Shaping a nanobody against valyl-tRNA synthetase

This site on valyl-tRNA synthetase poses a problem of mixed chemistry: its helices set greasy and aromatic side chains beside amides and charges, and a binder has to accommodate them all on one surface. The structures and outcomes described here are computed predictions, not measurements, and real binding may differ.

The target, possibly a single domain of the enzyme: MRVFLATVAGCLLATTAFAAQARALSQNERQVCGWGSQIAAEAQQAKLSGVTLYATRKRLQARKFDKPWMRMTAFGITEQTYNSRSQLKPAAIKQTYYEQCAQHAVAKR

The starting nanobody: DVQLVESGGGLVQPGGSLRLSCAASGFTSSILYMGWFRQAPGKEREFIGAIPQDGDEKFYAVSVKGRFTISRDNSKNTLYLQMNSLRPEDTAVYYCAALVSGYTRSFAGSLYWGQGTLVTVSS

Predicted starting complex, target first:
Amino acid sequence: MRVFLATVAGCLLATTAFAAQARALSQNERQVCGWGSQIAAEAQQAKLSGVTLYATRKRLQARKFDKPWMRMTAFGITEQTYNSRSQLKPAAIKQTYYEQCAQHAVAKR
Amino acid sequence: DVQLVESGGGLVQPGGSLRLSCAASGFTSSILYMGWFRQAPGKEREFIGAIPQDGDEKFYAVSVKGRFTISRDNSKNTLYLQMNSLRPEDTAVYYCAALVSGYTRSFAGSLYWGQGTLVTVSS
Repeated sequence: MRVFLATVAGCLLATTAFAAQARALSQNERQVCGWGSQIAAEAQQAKLSGVTLYATRKRLQARKFDKPWMRMTAFGITEQTYNSRSQLKPAAIKQTYYEQCAQHAVAKR
Repeated sequence: DVQLVESGGGLVQPGGSLRLSCAASGFTSSILYMGWFRQAPGKEREFIGAIPQDGDEKFYAVSVKGRFTISRDNSKNTLYLQMNSLRPEDTAVYYCAALVSGYTRSFAGSLYWGQGTLVTVSS
């Protein structure tokens, strides 16, 4: 069928373009954006479940973080998430955060 | 250019007090959080505490709670650390950090660091 060749070529082109975009981020940038997207998703889940910002901040205070900068960054991500009126599911917030984080990292270069 | 400049470090005896300042300049975005960190020789940098822009909820590490007080003057973009009942284990280089919006209004942005100020607690 003629559609199969166009579909395969479209998938390869899309894959190549996506791979080129992924190679633009360093390993560290991917890890930072992945970590931040997870924090944003957790904050959105807490917000949609009716947990107050105060209670979520207390949980972050008790939480262990692997690097010194992570706690303060998690506070900022959480506050911004709670200040948003978005009712999107946490997975959608995770995706949005990652994409915006990745775009910012590429633009800074 | 964005700068964080710490000052007020020095030599102090155990049980003494010291007040550190951190002047922030060159920021065009809102500073969402400011915080203090310290690094003792041979150790990893340790979180001391942070204060949000509105000053609503301060956060402190357990090791300094009750002894250290963070405050912030938004009109001067200056962060303070009041350190009381100082102990030899408080000896470290103290760093100011600022978190600003870097992407959009819905994101936390970049974390900036100062150069540090040395605090030595010794007899």

Residues are numbered sequentially along each chain, not by an antibody scheme. Every mutation is in the binder, and each trial is compared with the baseline, the best design up to that point.

Q: Is the Leu99 to Phe variant expected to bind the target worse?

A: No, far better, and it becomes the baseline. In CDR3, leucine rests against the target's Met72, whereas phenylalanine lies across Thr73, Gly76 and Ile77. Glycine leaves a hollow on a helix surface, and a broad ring probably fills it well. Other contacts shift too, with the binder's Ala50 moving from target Met72 to Phe75.

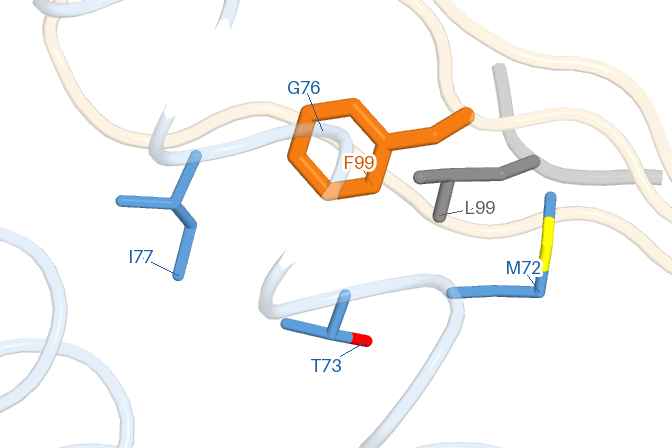
Leu99 to Phe, with the old side chain in gray, the new one in orange and target Met72, Thr73, Gly76 and Ile77 in blue. Throughout, dashed lines are the polar contacts of just the one model drawn; the discussion ignores those that don't recur across predictions.

Q: Does Glu57 to Ile improve predicted binding?

A: No, it stays about the same, and the baseline stands. This CDR2 glutamate lies against the target's Tyr54 and Arg57. Isoleucine keeps those contacts and adds Lys58, while the binder's Asp56 forms a salt bridge with target Arg57. The glutamate's charge seems to contribute little, or its neighbor may compensate.

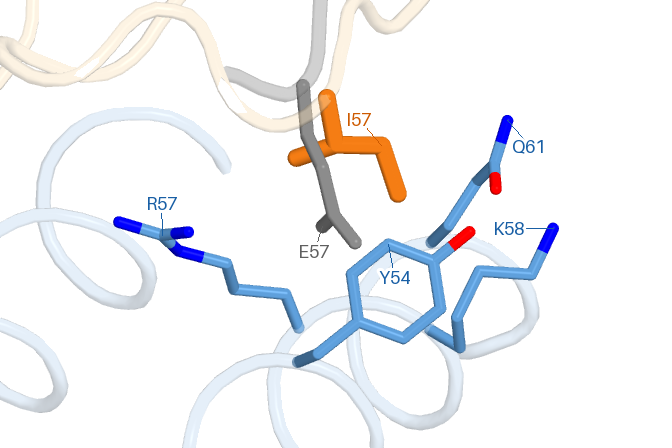
Glu57 to Ile, beside target Tyr54, Arg57, Lys58 and Gln61.

Q: Up, down or flat: predicted binding after Leu32 to Asn?

A: Down, by a lot. Leucine in CDR1 leans on the target's Glu79 and Gln80, while asparagine only grazes them and Gly76. Glutamate and glutamine have hydrocarbon stems beneath their polar tips, and leucine probably covers these better than a small amide can.

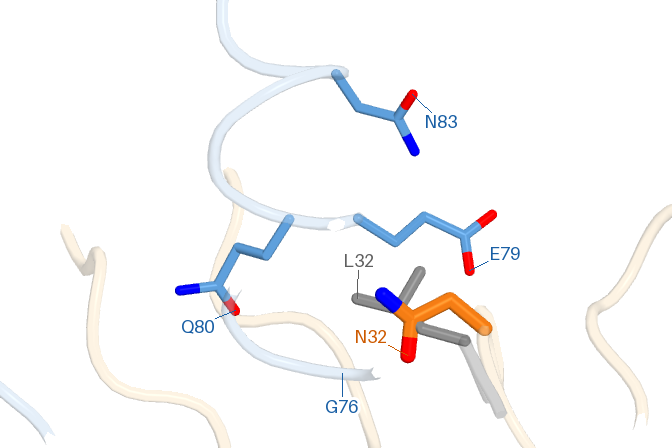
Leu32 to Asn, with target Gly76, Glu79, Gln80 and Asn83.

Q: Is the Phe107 to Tyr variant predicted to bind worse?

A: No, about equally, so phenylalanine stays. Either ring at this CDR3 position sits against the target's Ser86, Ile93 and Thr96, with backbone hydrogen bonds to Gln80 and Gln100. Tyrosine adds a hydrogen bond to Ser86, which may merely replace one with water.

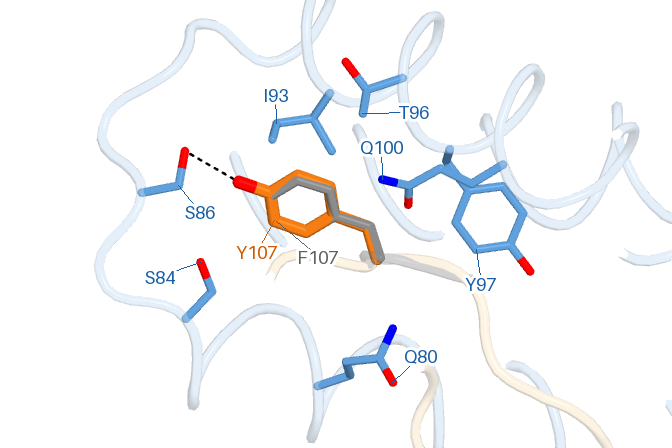
Phe107 to Tyr, among target Gln80, Ser86, Ile93, Thr96 and Gln100.

Q: Does Pro52 to Asn make for better modelled binding?

A: No, it is worse. The CDR2 proline presses against the target's Arg57, but asparagine only brushes Arg57 and Glu79. Contacts made by the binder's Leu32, Phe47 and Ala50 also drop away, although Tyr33 and Phe37 gain some. Proline's rigid ring may both supply packing and hold the loop in shape.

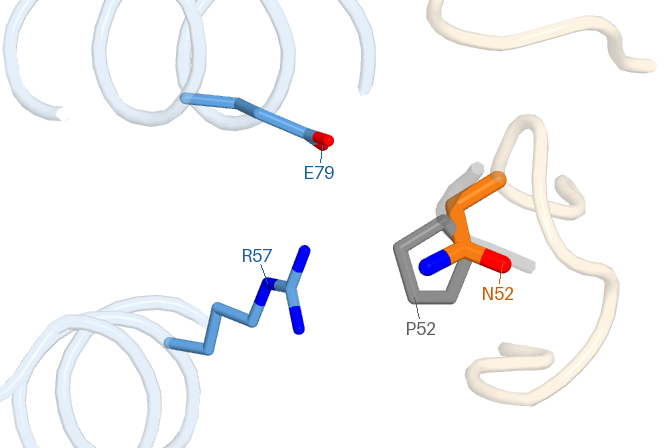
Pro52 to Asn, near target Arg57 and Glu79.

Q: Does computed binding go up, go down or stay flat after Phe59 to Gln?

A: Down, sharply. This CDR2 phenylalanine spans the target's Gln61, Arg71 and Phe75, and glutamine retains only Phe75. The binder's Pro52 also loses touch with target Arg57. A flexible amide is probably a poor substitute for a flat, nonpolar face next to an aromatic partner.

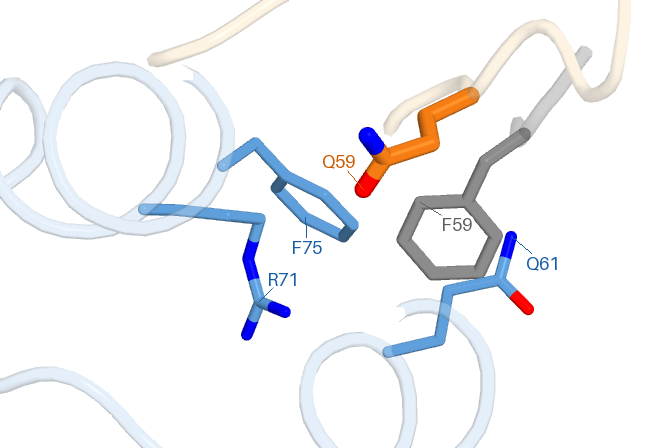
Phe59 to Gln, with target Gln61, Arg71 and Phe75.

Q: Should we expect the Glu57 to Leu variant to bind worse?

A: No, the prediction is about equal, and the baseline is unchanged. Like isoleucine, leucine keeps the glutamate's contacts with target Tyr54 and Arg57 and reaches Lys58, and the binder's Asp56 again pairs with target Arg57. Extra hydrophobic surface seems to bring no net benefit here.

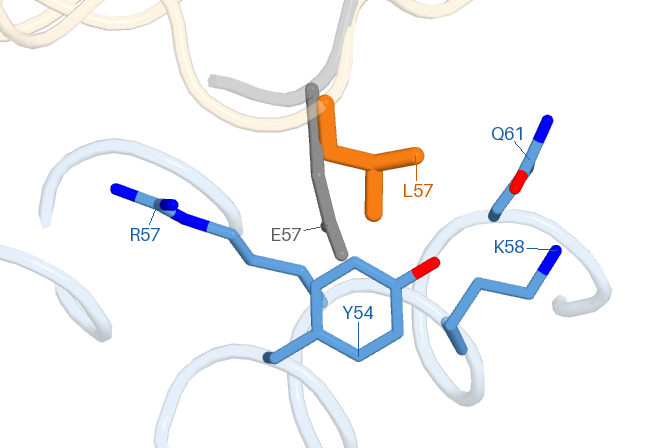
Glu57 to Leu, beside target Tyr54, Arg57, Lys58 and Gln61.

Q: Does Phe59 to Thr strengthen predicted binding?

A: No, it weakens it. Threonine still touches the target's Phe75 and hydrogen-bonds to Gln61, but gives up the ring's packing against Gln61 and Arg71. The new polar contact apparently cannot repay the loss of a large nonpolar surface.

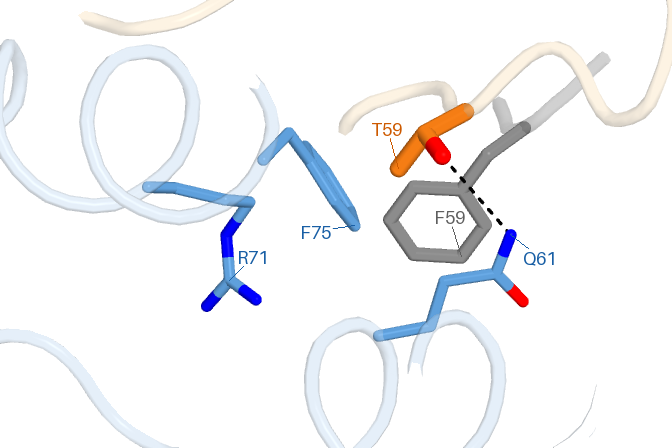
Phe59 to Thr, with target Gln61, Arg71 and Phe75.

Q: Up, down or flat: modelled binding after Arg105 to Asn?

A: Flat, and arginine is retained. This CDR3 residue only skims the target's Gln100, and asparagine finds no lasting partner. Elsewhere the binder's Ser110 gains a hydrogen bond to target His104. With so little contact to lose, the side chain at 105 probably matters little.

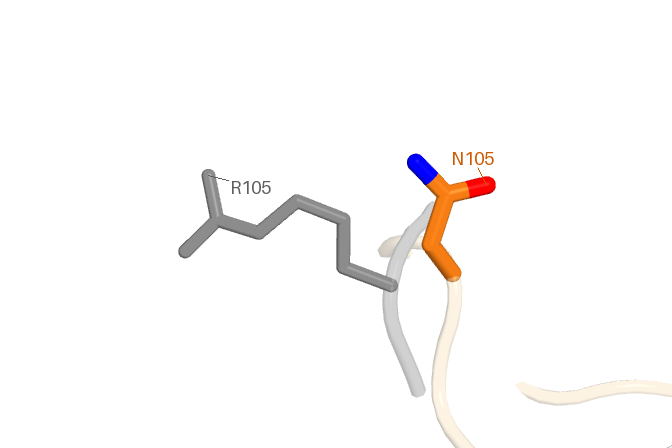
Arg105 to Asn, with no target residue close enough to be drawn.

Q: Is the Phe59 to His variant expected to bind the target worse?

A: Yes, worse. Histidine preserves the packing against target Gln61 and Phe75 and adds a hydrogen bond to Gln61, but no longer reaches Arg71. Taken with glutamine and threonine, this suggests that the position prefers a large hydrophobic side chain, and that a smaller, more polar ring is not enough.

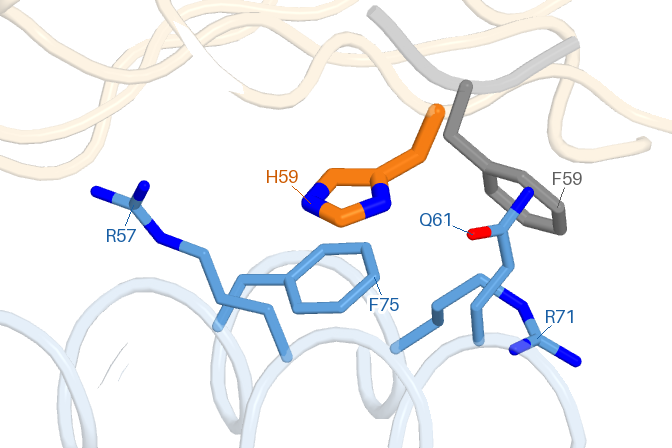
Phe59 to His, among target Arg57, Gln61, Arg71 and Phe75.

Q: Is Phe99 to His predicted to make the nanobody bind better?

A: No, far worse. Histidine still covers the target's Thr73 and Gly76 but loses Ile77, and the binder's Ala50 parts from target Phe75. Leucine also misses Ile77, so reaching that greasy side chain may be part of phenylalanine's advantage. Burying histidine's polar nitrogens could add a further cost.

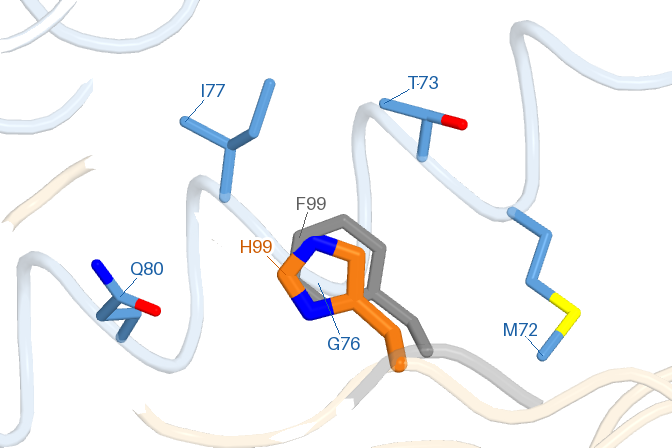
Phe99 to His, with target Met72, Thr73, Gly76, Ile77 and Gln80.

Q: Up, down or flat: computed binding after Glu57 to Asp?

A: Up, and Asp57 joins Phe99 in the baseline. Aspartate keeps the packing against target Tyr54 and Arg57, and adds salt bridges with Arg57 and Lys58 and a hydrogen bond to Gln61. The charge is unchanged, so the likely cause is geometry: a chain shorter by one carbon puts the carboxylate where it can pair. This would also explain why glutamate, which lacks those bridges, does no better than isoleucine or leucine.

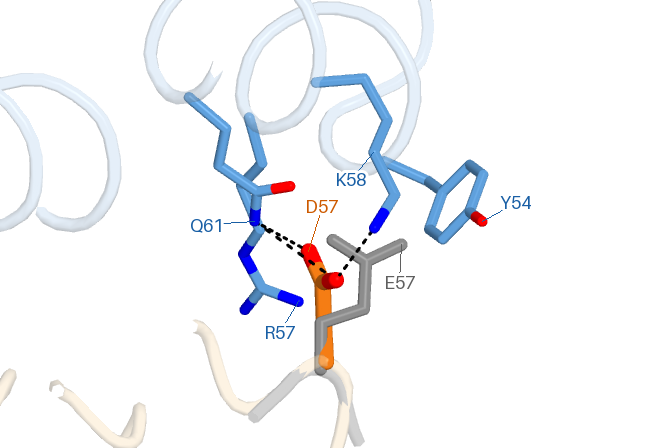
Glu57 to Asp, beside target Tyr54, Arg57, Lys58 and Gln61.

Q: Is the Leu32 to His variant predicted to bind worse?

A: Yes, worse. Histidine lies against the target's Glu79 and Gln80 just as leucine does, so its own contacts do not explain the drop. The binder's Gly102, however, loses a backbone hydrogen bond to target Gln80. The polar ring may fit less comfortably and disturb its surroundings.

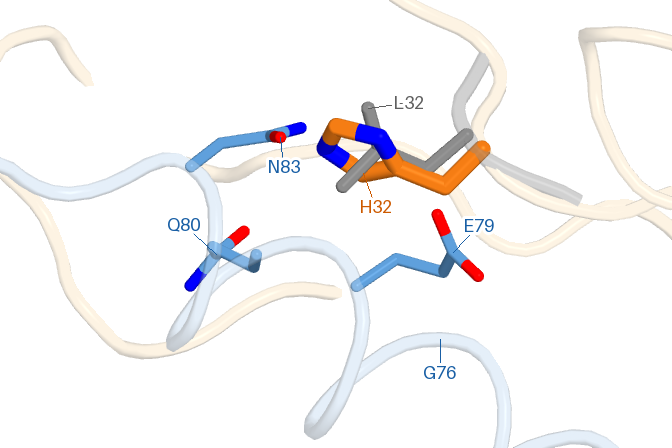
Leu32 to His, with target Gly76, Glu79, Gln80 and Asn83.

Q: Does Leu32 to Asp improve modelled binding?

A: No, it is much worse. Leucine's packing on target Glu79 and Gln80 gives way to a glancing touch on Gln80. Aspartate also brings a negative charge near Glu79, which may repel it. Since neutral asparagine fares badly too, lost nonpolar contact is probably the common cause.

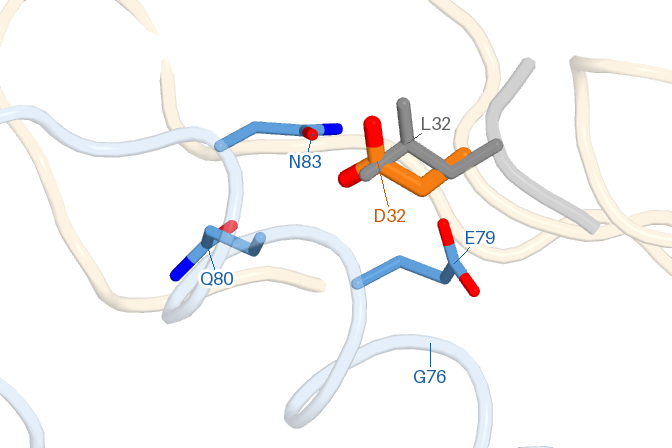
Leu32 to Asp, near target Gly76, Glu79, Gln80 and Asn83.

Q: Does predicted binding rise, fall or stay flat after Phe107 to Thr?

A: It stays flat, and the baseline keeps phenylalanine. Threonine holds no consistent contact with the target, giving up the packing against Ser86, Ile93 and Thr96 and the backbone hydrogen bonds to Gln80 and Gln100. The contacts do not account for this tolerance, a reminder that a well-connected residue can still be replaceable.

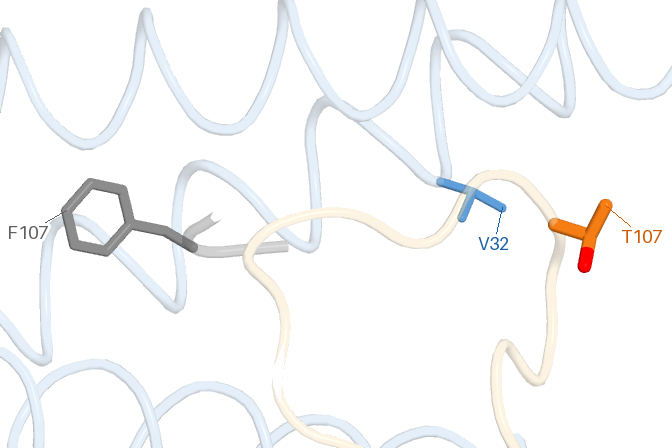
Phe107 to Thr, with the old binder laid onto the new pose and target Val32 drawn.

Q: Is the Gly35 to Phe variant expected to bind worse?

A: No, better, and it becomes the baseline. Glycine in CDR1 scarcely reaches the target's Met72, whereas phenylalanine settles against both Met72 and Phe75. The binder's framework Trp113 also gains contact with target Pro68 and Met72, although binder Phe59 lets go of target Arg71. The ring probably fills a gap over this hydrophobic patch.

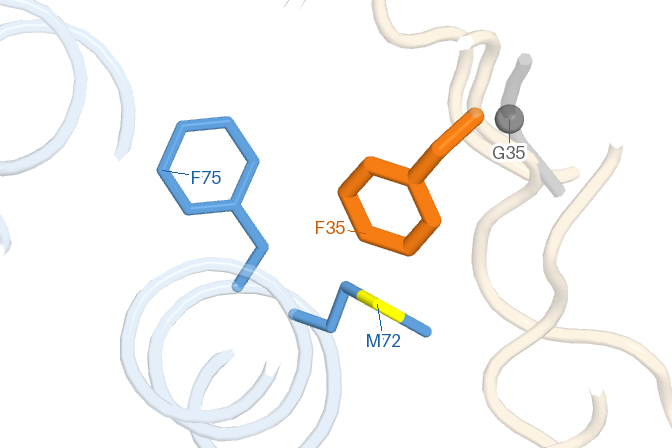
Gly35 to Phe, with target Met72 and Phe75.

The best design overall carries Leu99 to Phe, Glu57 to Asp and Gly35 to Phe, and is predicted to bind far better than the start.

Its sequence: DVQLVESGGGLVQPGGSLRLSCAASGFTSSILYMFWFRQAPGKEREFIGAIPQDGDDKFYAVSVKGRFTISRDNSKNTLYLQMNSLRPEDTAVYYCAAFVSGYTRSFAGSLYWGQGTLVTVSS

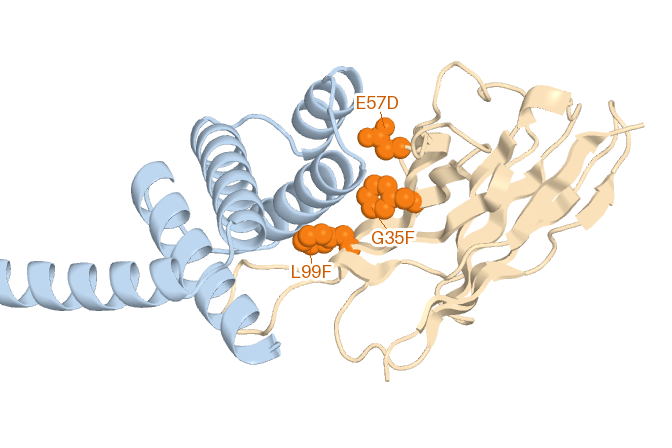
The whole final complex, with the target in pale blue, the binder in pale orange and the side chains that differ from the start as orange spheres.

The predictions favor a binder that covers the target helix bearing Met72, Phe75, Gly76 and Ile77 with broad nonpolar side chains. Phenylalanine is the preferred residue among those tried at binder positions 35, 59 and 99, with the large gain coming at 99. Beside this core they favor leucine at 32, against the target's Glu79 and Gln80, and proline at 52. At the target's basic patch of Arg57 and Lys58, they favor a short acid, aspartate, at binder position 57.

The changes to avoid, by these predictions, are polar replacements at binder positions 32, 52, 59 and 99, even those that offer a new hydrogen bond. Hydrophobic residues at 57 and the mutations tried at 105 and 107 make little difference. What this target appears to reward is close nonpolar packing, with charge placed where it can reach a partner.